# Shaping a nanobody against a cupin domain

A glutamate stands out on this site, a negative charge in a loop beside strands rich in hydrophobic side chains. The target is a cupin type-1 domain-containing protein from fabids, and the binder is a nanobody. Every structure and outcome here is computed, and none has been measured.

Target: MIWFYGAVTCASLHVGEIRPGKLRGNHRHHDCNETFVIWGAATKFRLENNEVADNGYAEVTIGKDEVAVAASPSHKAHALINVDPIRSTFIIGCQDSVISYNASSSDFNVWKDL

Starting nanobody: QVQLVESGGGLVQAGGSLRLSCAASGRTLGLLTMAWFRQAPGKEREFVAAVSSGGVTYYADSVKGRFTISRDNAKNTVFLQMNSLKPEDTAVYYCAASNIVSRRFPPERFAYWGQGTQVTVSS

Modelled complex:
């Protein structure tokens, strides 16, 4: 067995599936950090980078035969986008605090191209 | 925004040791995977070592057993202890950071880079 990441603070845990062509996220949380374990399909991880422009971002593509751990800090928008035509992406996600579900704690639909 | 500043480079005899430091400013290192890369003259930048925010370390085969990466999140600093240095270790050493880790460390996955510190190992 190979450990990829080590210790993670996890107050809320979720497991998810992203079907071909679908996405999760496209939002920004102000009250928690998130850590994702991602595998199964070719998947883009998009993370806000304001050094470029107002909704500027960086993207990394995780290969279908790869397991990756991605960190999504508070106050940075993120998205996970399944770009595989056939396979599902699977995620295990941890939030390091229990989030408030009111509108002031999160921003939604950050990137219009998604 | 993150600024990374390396220090601790210099000239050392083969078989000697050096300790590199990388100090971050602008924000904490907490969630980032931190890494060292190096570039020798006429060669491409190559991966040396990494440490995840969760504490797992990774090493290139060429440095295993000789180099140790560590991080001190309270001081916002990453270290590379280099022992048993060889002339082949001569390079500019760069500190880098990424939000993502897997089994590979291509430079394009690293969003933040220091300006580098020179290490020269004489025979």
């Amino acid at each position: 067995m190979i450990w990829f990441y080590g210790a993670v603070t996890c107050a809320s845990l979720h497991v998810g599936e992203i079907r071909p062509g679908k996405l999760r996220g496209n939002h920004r949380h102000h009250d928690c950090n998130e850590t994702f374990v991602i595998w199964g399909a070719a998947t883009k991880f998009r993370l806000e980078n304001n050094e470029v422009a107002d909704n500027g971002y960086a993207e990394v593509t995780i290969g279908k035969d790869e397991v990756a751990v991605a960190a999504s800090p508070s106050h940075k928008a993120h998205a996970l986008i399944n770009v595989d035509p056939i396979r599902s992406t699977f995620i295990i996600g941890c939030q390091d605090s229990v989030i408030s579900y009111n509108a002031s704690s999160s921003d939604f639909n950050v990137w219009k191209d998604l | 925004q993150v600024q990374l500043v390396e220090s601790g480079g210099g000239l050392v005899q083969a078989g000697g040791s050096l300790r590199l430091s990388c100090a971050a400013s602008g924000r904490t290192l907490g969630l980032l995977t931190m890494a060292w890369f190096r570039q020798a003259p006429g060669k491409e930048r190559e991966f040396v070592a990494a440490v995840s925010s969760g504490g797992v370390t990774y090493y290139a085969d060429s440095v295993k057993g000789r180099f140790t990466i560590s991080r001190d999140n309270a001081k916002n600093t990453v270290f590379l202890q280099m022992n048993s240095l060889k002339p082949e270790d001569t390079a500019v050493y760069y500190c880098a950071a990424s939000n993502i880790v897997s089994r590979r460390f291509p430079p394009e996955r690293f969003a933040y880079w220091g300006q580098g510190t020179q290490v020269t190992v004489s025979s």

Numbering runs sequentially along each chain, without an antibody scheme. Residues belong to the binder unless labelled as the target's.

At the start, CDR3 pairs its backbone with target Val69 and Ala71, while Ser102, Arg104 and Arg109 surround that glutamate, target Glu66. CDR2 lies along the target's N-terminal loop, and CDR1 touches target Asn33 and Pro73. Each mutant is made from, and compared with, the baseline, the best design so far.

## S52M, G55W, N99L

What do these three hydrophobic replacements do? Predicted affinity decreases sharply. Leu99 packs on the target's strands but loses asparagine's hydrogen bonds to target Ala71. Met52 gives up the bond to target Tyr5, Trp55 finds no steady partner, and the pose shifts. Added grease apparently cannot replace the bonds that position the loops.

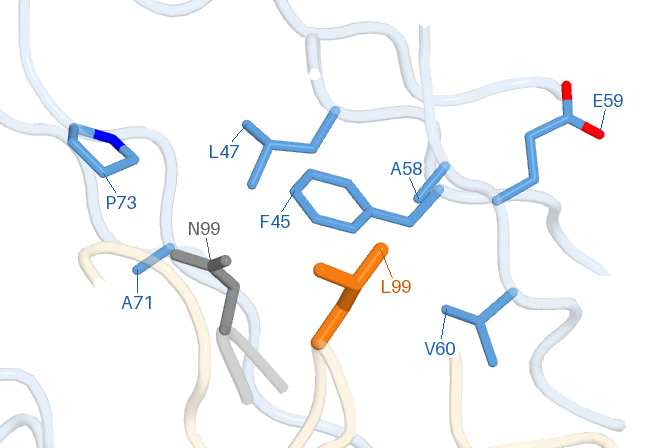
N99L, old side chain gray and new orange, with target residues including Leu47, Val60 and Ala71 in blue. The close-ups each come from a single predicted structure, whose polar contacts are dashed; some don't hold up in repeat predictions, and the text doesn't count them.

## V56S, S98E, F110Y

How do these more polar side chains fare? Predicted binding is greatly reduced, with no reliable pose. Val56 had packed on target Trp3, Phe4 and Tyr5, whereas positions 98 and 110 had no steady contact. The cause cannot be assigned.

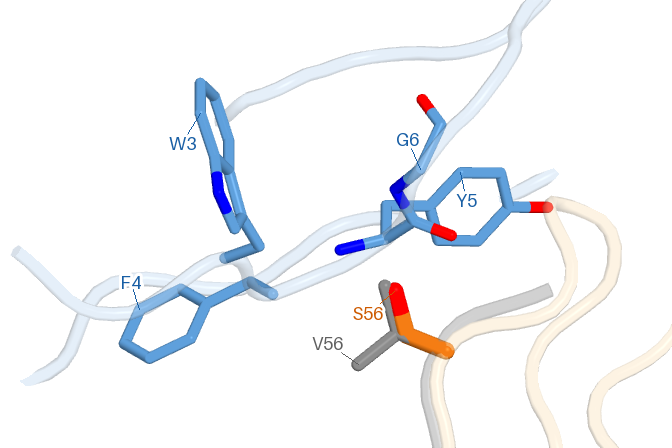
V56S, laid onto the earlier pose, with target Trp3, Phe4 and Tyr5.

## L31M, G54S

What follows from enlarging these CDR1 and CDR2 residues? The pair is predicted to weaken binding. Met31 adds target Ala71 to leucine's contacts, but Ser54 trades glycine's backbone bond with target Ala7 for one to target Tyr5. Neighbouring Ser53 and Val56 lose contacts, suggesting a disturbed CDR2.

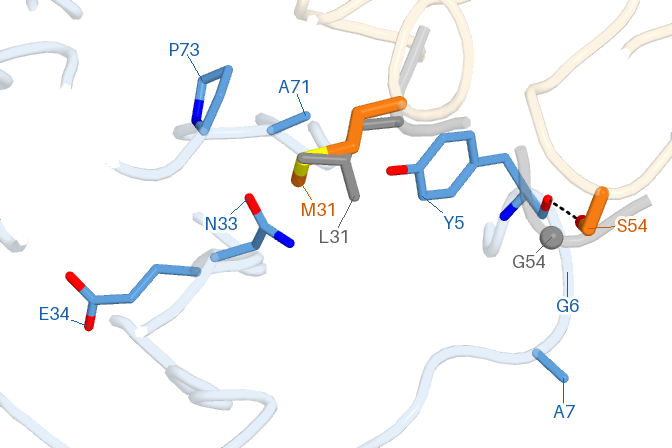
L31M and G54S with target Tyr5, Ala7, Asn33 and Pro73.

## G30S, N99Y

What about serine in CDR1 and tyrosine in CDR3? Predicted affinity increases, and this mutant becomes the baseline. Tyr99 keeps the backbone pairing with target Ala71 and extends packing from target Leu47 to Pro73 and Lys76. Tyr112 also gains a hydrogen bond to target Glu51. Position 30 makes no steady contact either way, so the broad ring is the likelier contributor.

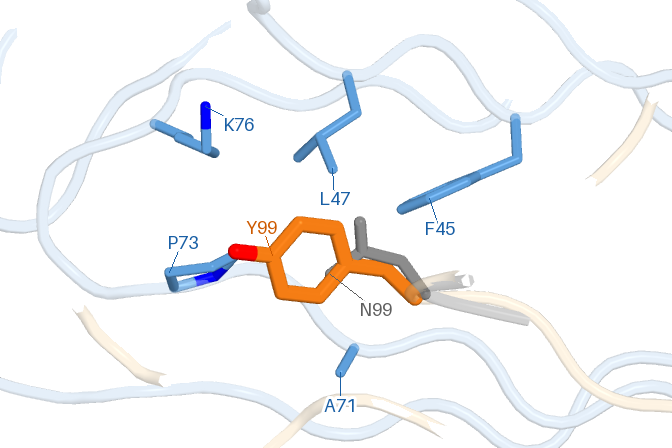
N99Y with target Leu47, Ala71, Pro73 and Lys76.

## Y99N, V101A

What happens when asparagine returns and Val101 shrinks? Predicted binding is much reduced. Asn99 still bonds to target Ala71 but reaches neither target Pro73 nor Lys76, and Tyr112 loses its hydrogen bond. Ala101 keeps valine's partners, though a smaller side chain may pack less well.

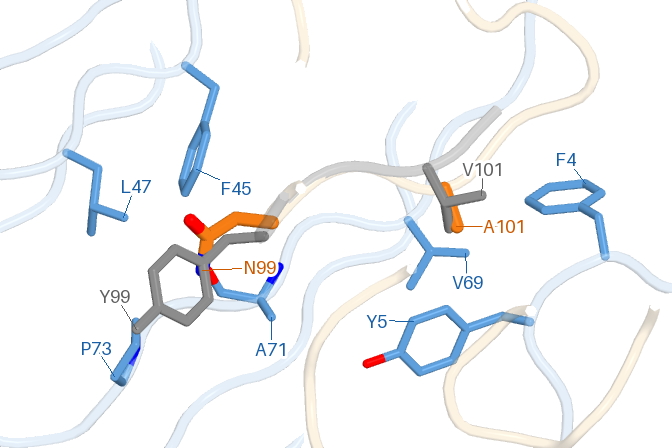
Y99N and V101A with target Tyr5, Val69, Ala71 and Pro73.

## Y99L, Y112H

Can leucine and histidine stand in for these CDR3 tyrosines? Predicted affinity falls steeply, and the placement becomes uncertain. Both the ring lying on target Leu47 and Pro73 and the hydroxyl available to target Glu51 are removed, so either loss could matter.

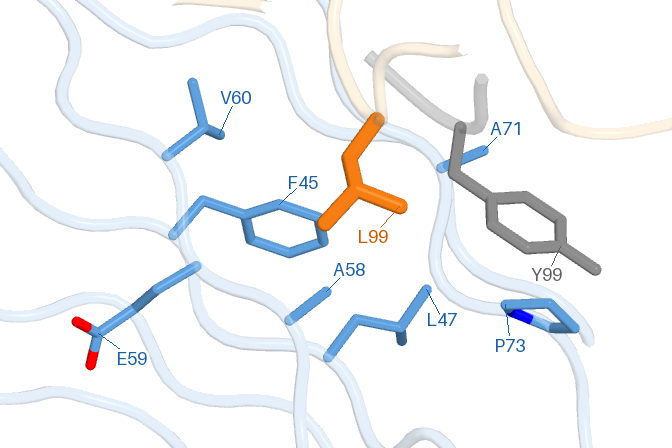
Y99L with target Phe45, Leu47, Ala71 and Pro73.

## Y99G, S102T

How does CDR3 respond to glycine and threonine? They are predicted to weaken binding greatly, leaving no dependable pose. Glycine removes Tyr99's packing surface and frees the backbone. Threonine keeps a hydroxyl, but its methyl might crowd the spot where Ser102 meets target Glu66 and Ala68.

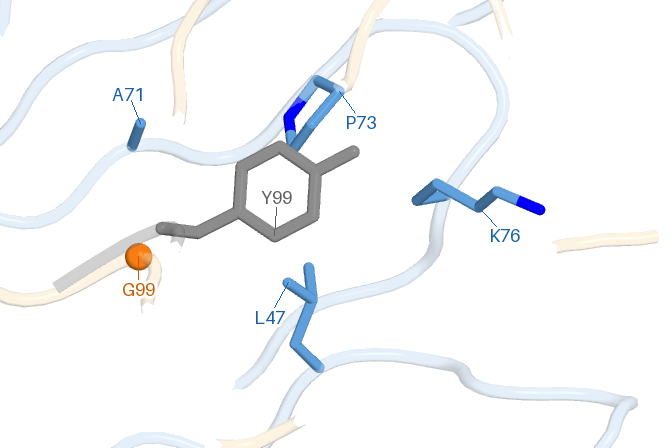
Y99G with target Leu47, Ala71, Pro73 and Lys76.

## L31K, S102Y

What do lysine in CDR1 and tyrosine in CDR3 bring? Predicted binding drops heavily, and no convincing complex forms. Lysine puts a charge where leucine touched target Asn33 and Pro73, while tyrosine may be too large for serine's place beside target Glu66.

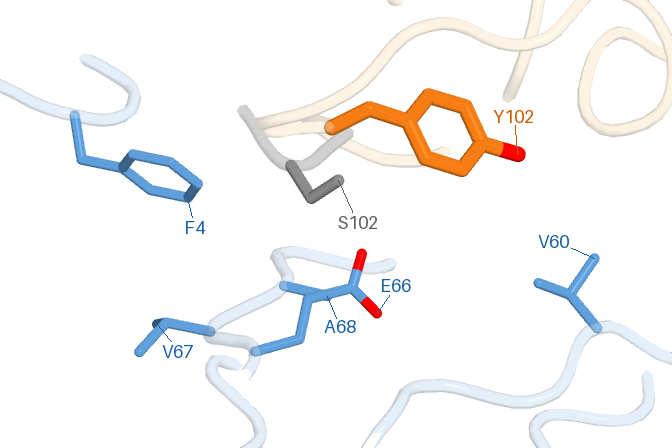
S102Y, laid onto the earlier pose, with target Glu66, Val67 and Ala68.

## L29S, S53W, V56S

What comes of a tryptophan and two serines? Predicted binding is improved, and all three mutations enter the baseline. Trp53 exchanges serine's bond to target Tyr5 for packing on target Gly6 and Val8 and a bond to the target's Ala7 backbone. Ser56 still touches target Phe4, and position 29 remains without steady contact. CDR1 resettles, with Ser30 on target Pro73 and Leu32 on target Val69 and Ala70. The indole plausibly helps by offering both surface and a hydrogen-bond donor.

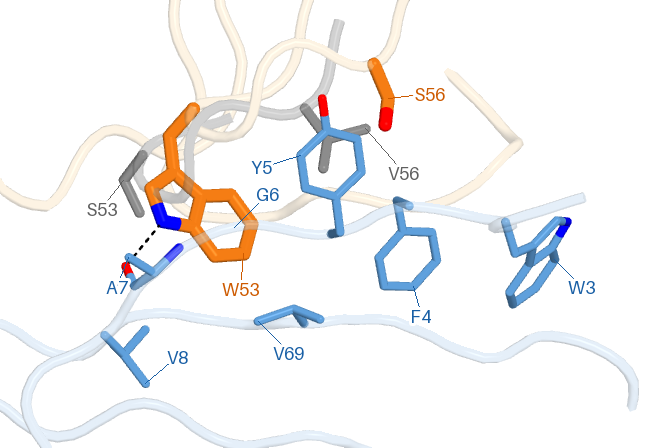
S53W and V56S with target Phe4, Gly6, Ala7 and Val8.

## S30M, S102E, R103W

What is the effect of these three larger residues? Predicted affinity decreases severely, and the pose is unresolved. Ser30 had touched target Pro73, and Arg103 target Trp3. Glu102 would bring a negative charge beside target Glu66, making repulsion one possible cause.

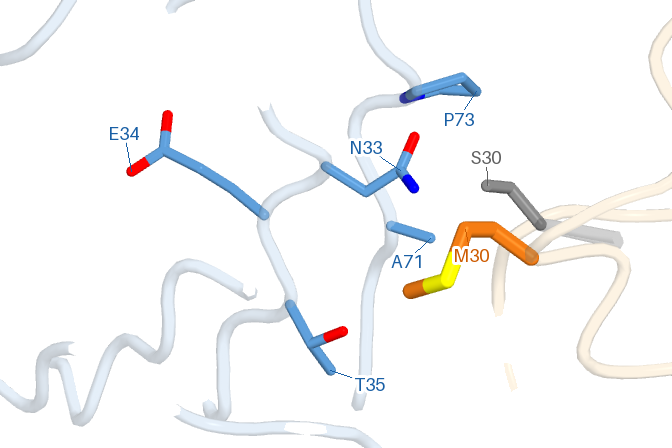
S30M with target Asn33, Ala71 and Pro73.

## G54A, Y99H

What do an added methyl and a smaller ring change? Predicted binding is far weaker. Ala54 only grazes the target, as glycine did, and His99 keeps tyrosine's partners. Tyr112 loses hold of target Asn49 and Val52, but the contacts hardly explain so large a drop.

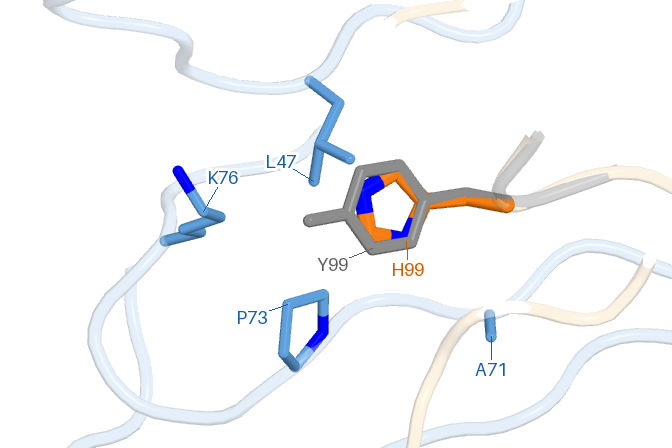
Y99H with target Leu47, Ala71 and Pro73.

## G55A, I100L

Do these conservative mutations matter? Predicted binding is essentially unchanged, so the baseline stays. Leu100 packs on target Ile62 and Ala68 instead of Phe45, Val60 and Ala70, perhaps an even trade within a hydrophobic patch. Ala55 makes no steady contact.

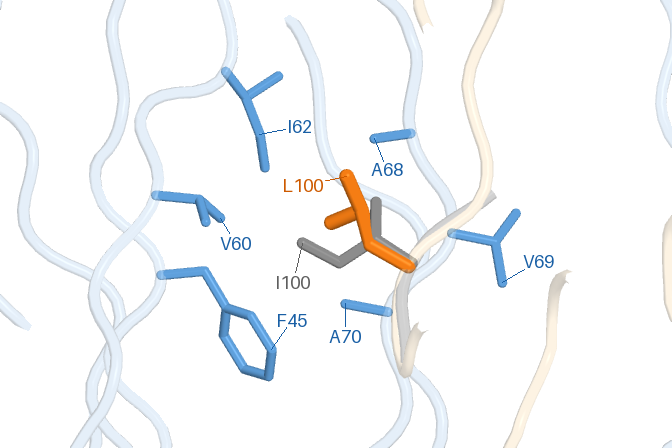
I100L with target Phe45, Val60, Ile62, Ala68 and Ala70.

## S30T, S102R, R103K

How do threonine and two basic replacements fare? Predicted affinity plunges, with no trustworthy pose. Arg102 might seem a match for target Glu66, but it may not fit where serine did. The contacts of Ser30 with target Pro73 and Arg103 with target Trp3 are also at stake.

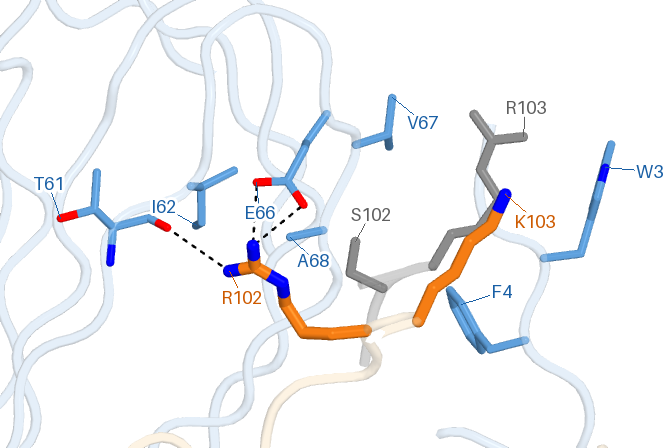
S102R and R103K with target Trp3, Glu66 and Ala68.

## G55Y, I100L, R109D

What if a charge reversal accompanies changes at 55 and 100? The combination is predicted to weaken binding substantially. Asp109 still touches target Val60 but loses arginine's salt bridge to target Glu66 and its bond to the target's Thr61 backbone. Ser102 and Arg104 also lose contacts with that glutamate. Tyr55 finds no steady partner and I100L was tolerated earlier, so the reversal is the main suspect.

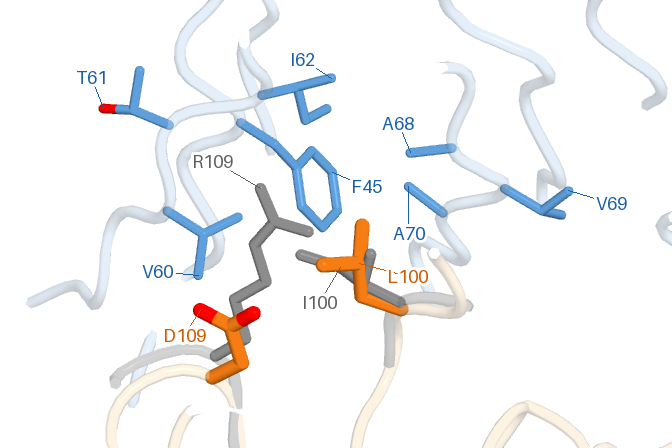
I100L and R109D with target Val60, Thr61 and Ala70.

## G54D, Y112L

What do aspartate in CDR2 and leucine in CDR3 do? Predicted binding is strongly reduced. Leu112 keeps none of tyrosine's hold on target Asn49, Glu51 and Val52, and has no hydroxyl to offer. Asp54 merely brushes target Trp3, while Trp53 loses its bond to target Ala7, so both loops may contribute.

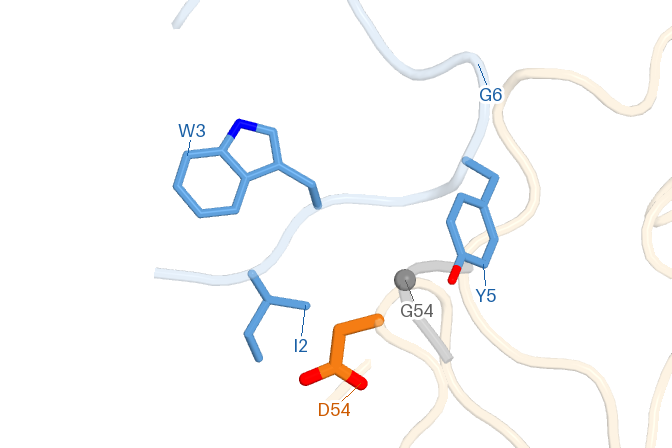
G54D with target Trp3, Tyr5 and Gly6.

## R27Y, S102K

What happens with tyrosine at 27 and lysine at 102? Predicted affinity decreases greatly, and the binder has no settled position. Arg27 had only skimmed target Ser74 and His75, whereas Ser102 bonded to target Glu66. This again suggests that size matters more than charge at 102.

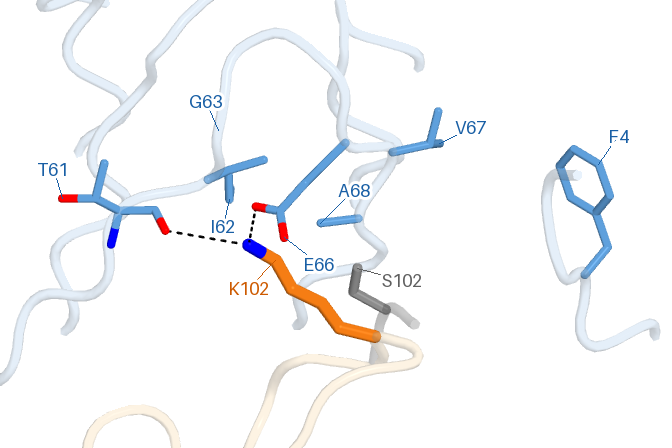
S102K with target Glu66, Val67 and Ala68.

## Y99H, R103N

How does histidine at 99 fare alongside asparagine at 103? Predicted binding is reduced. Asn103 gives up arginine's packing on target Trp3. His99 again keeps its partners while Tyr112 loses target Asn49 and Val52, hinting that position 99 influences how the rest of CDR3 sits.

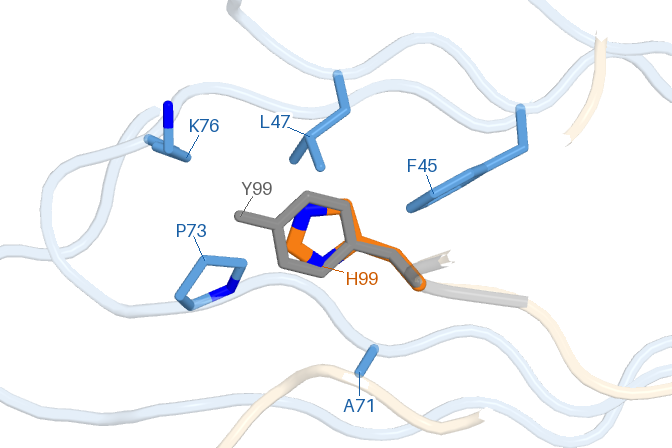
Y99H with target Phe45, Leu47, Ala71 and Pro73.

## Y58E, A111L

What follows from glutamate in CDR2 and leucine in CDR3? They are predicted to strengthen binding, and both join the baseline. Leu111 packs on target Ala58, where alanine had only glancing contacts nearby, and Tyr112 adds packing on target Glu51. Glu58 loses tyrosine's bond to the target's Trp3 backbone, so the gain more probably comes from CDR3.

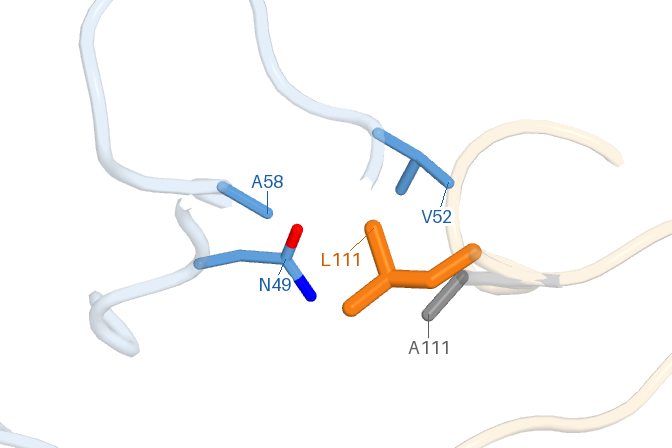
A111L with target Asn49, Val52 and Ala58.

## Y99R, R103Y

What if this tyrosine and arginine trade places? Predicted affinity is much lower. Arg99 keeps the backbone pairing with target Ala71 but leaves target Leu47, which probably prefers a ring. Tyr103 retains target Phe4 but loses target Trp3, and Ser30, Ser56 and Tyr112 each shed contacts.

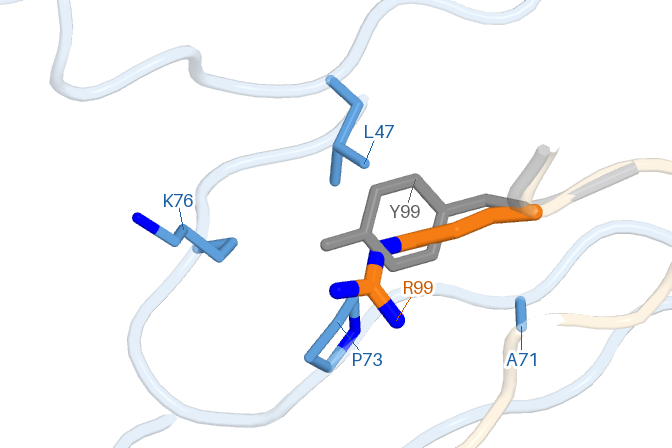
Y99R with target Leu47, Ala71 and Pro73.

## The resulting design

The best design carries L29S, G30S, S53W, V56S, Y58E, N99Y and A111L. Its modelled interface is confident, and its predicted binding is far stronger than at the start.

Final nanobody: QVQLVESGGGLVQAGGSLRLSCAASGRTSSLLTMAWFRQAPGKEREFVAAVSWGGSTEYADSVKGRFTISRDNAKNTVFLQMNSLKPEDTAVYYCAASYIVSRRFPPERFLYWGQGTQVTVSS

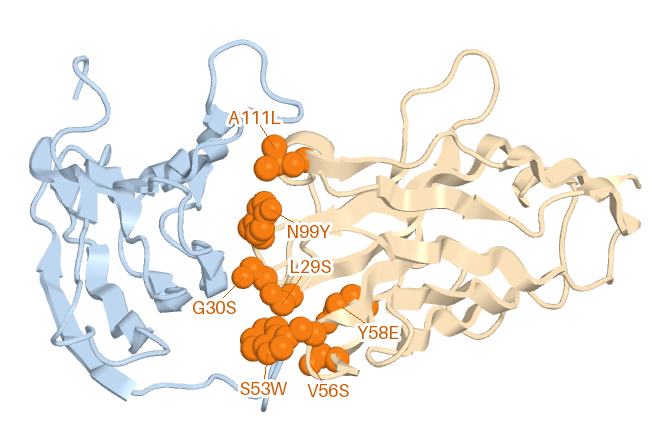
The final complex, target pale blue and binder pale orange, with side chains that differ from the start as orange spheres.

## What this target wants

Mutations always came in groups, so single-position preferences remain inferences. The predictions favor a CDR3 whose backbone pairs with target Ala71 and Val69 through positions 99 and 101. They favor tyrosine at 99 over target Leu47 and Pro73, a branched hydrophobic residue at 100, and retaining Val101. Around target Glu66, they favor a small serine at 102 with arginines at 104 and 109, while Arg103 rests on target Trp3 and Phe4.

At the edges, the favored residues are leucine at 111 against target Ala58, tyrosine at 112 bonding to target Asn49 and Glu51, and tryptophan at 53 along the target's N-terminal loop, flanked by Ser52 and Gly54.

The predictions argue against enlarging 54 or 102, replacing either Tyr99 or Tyr112, bringing acidic side chains near target Glu66, and gaining hydrophobic contact at the cost of backbone pairing.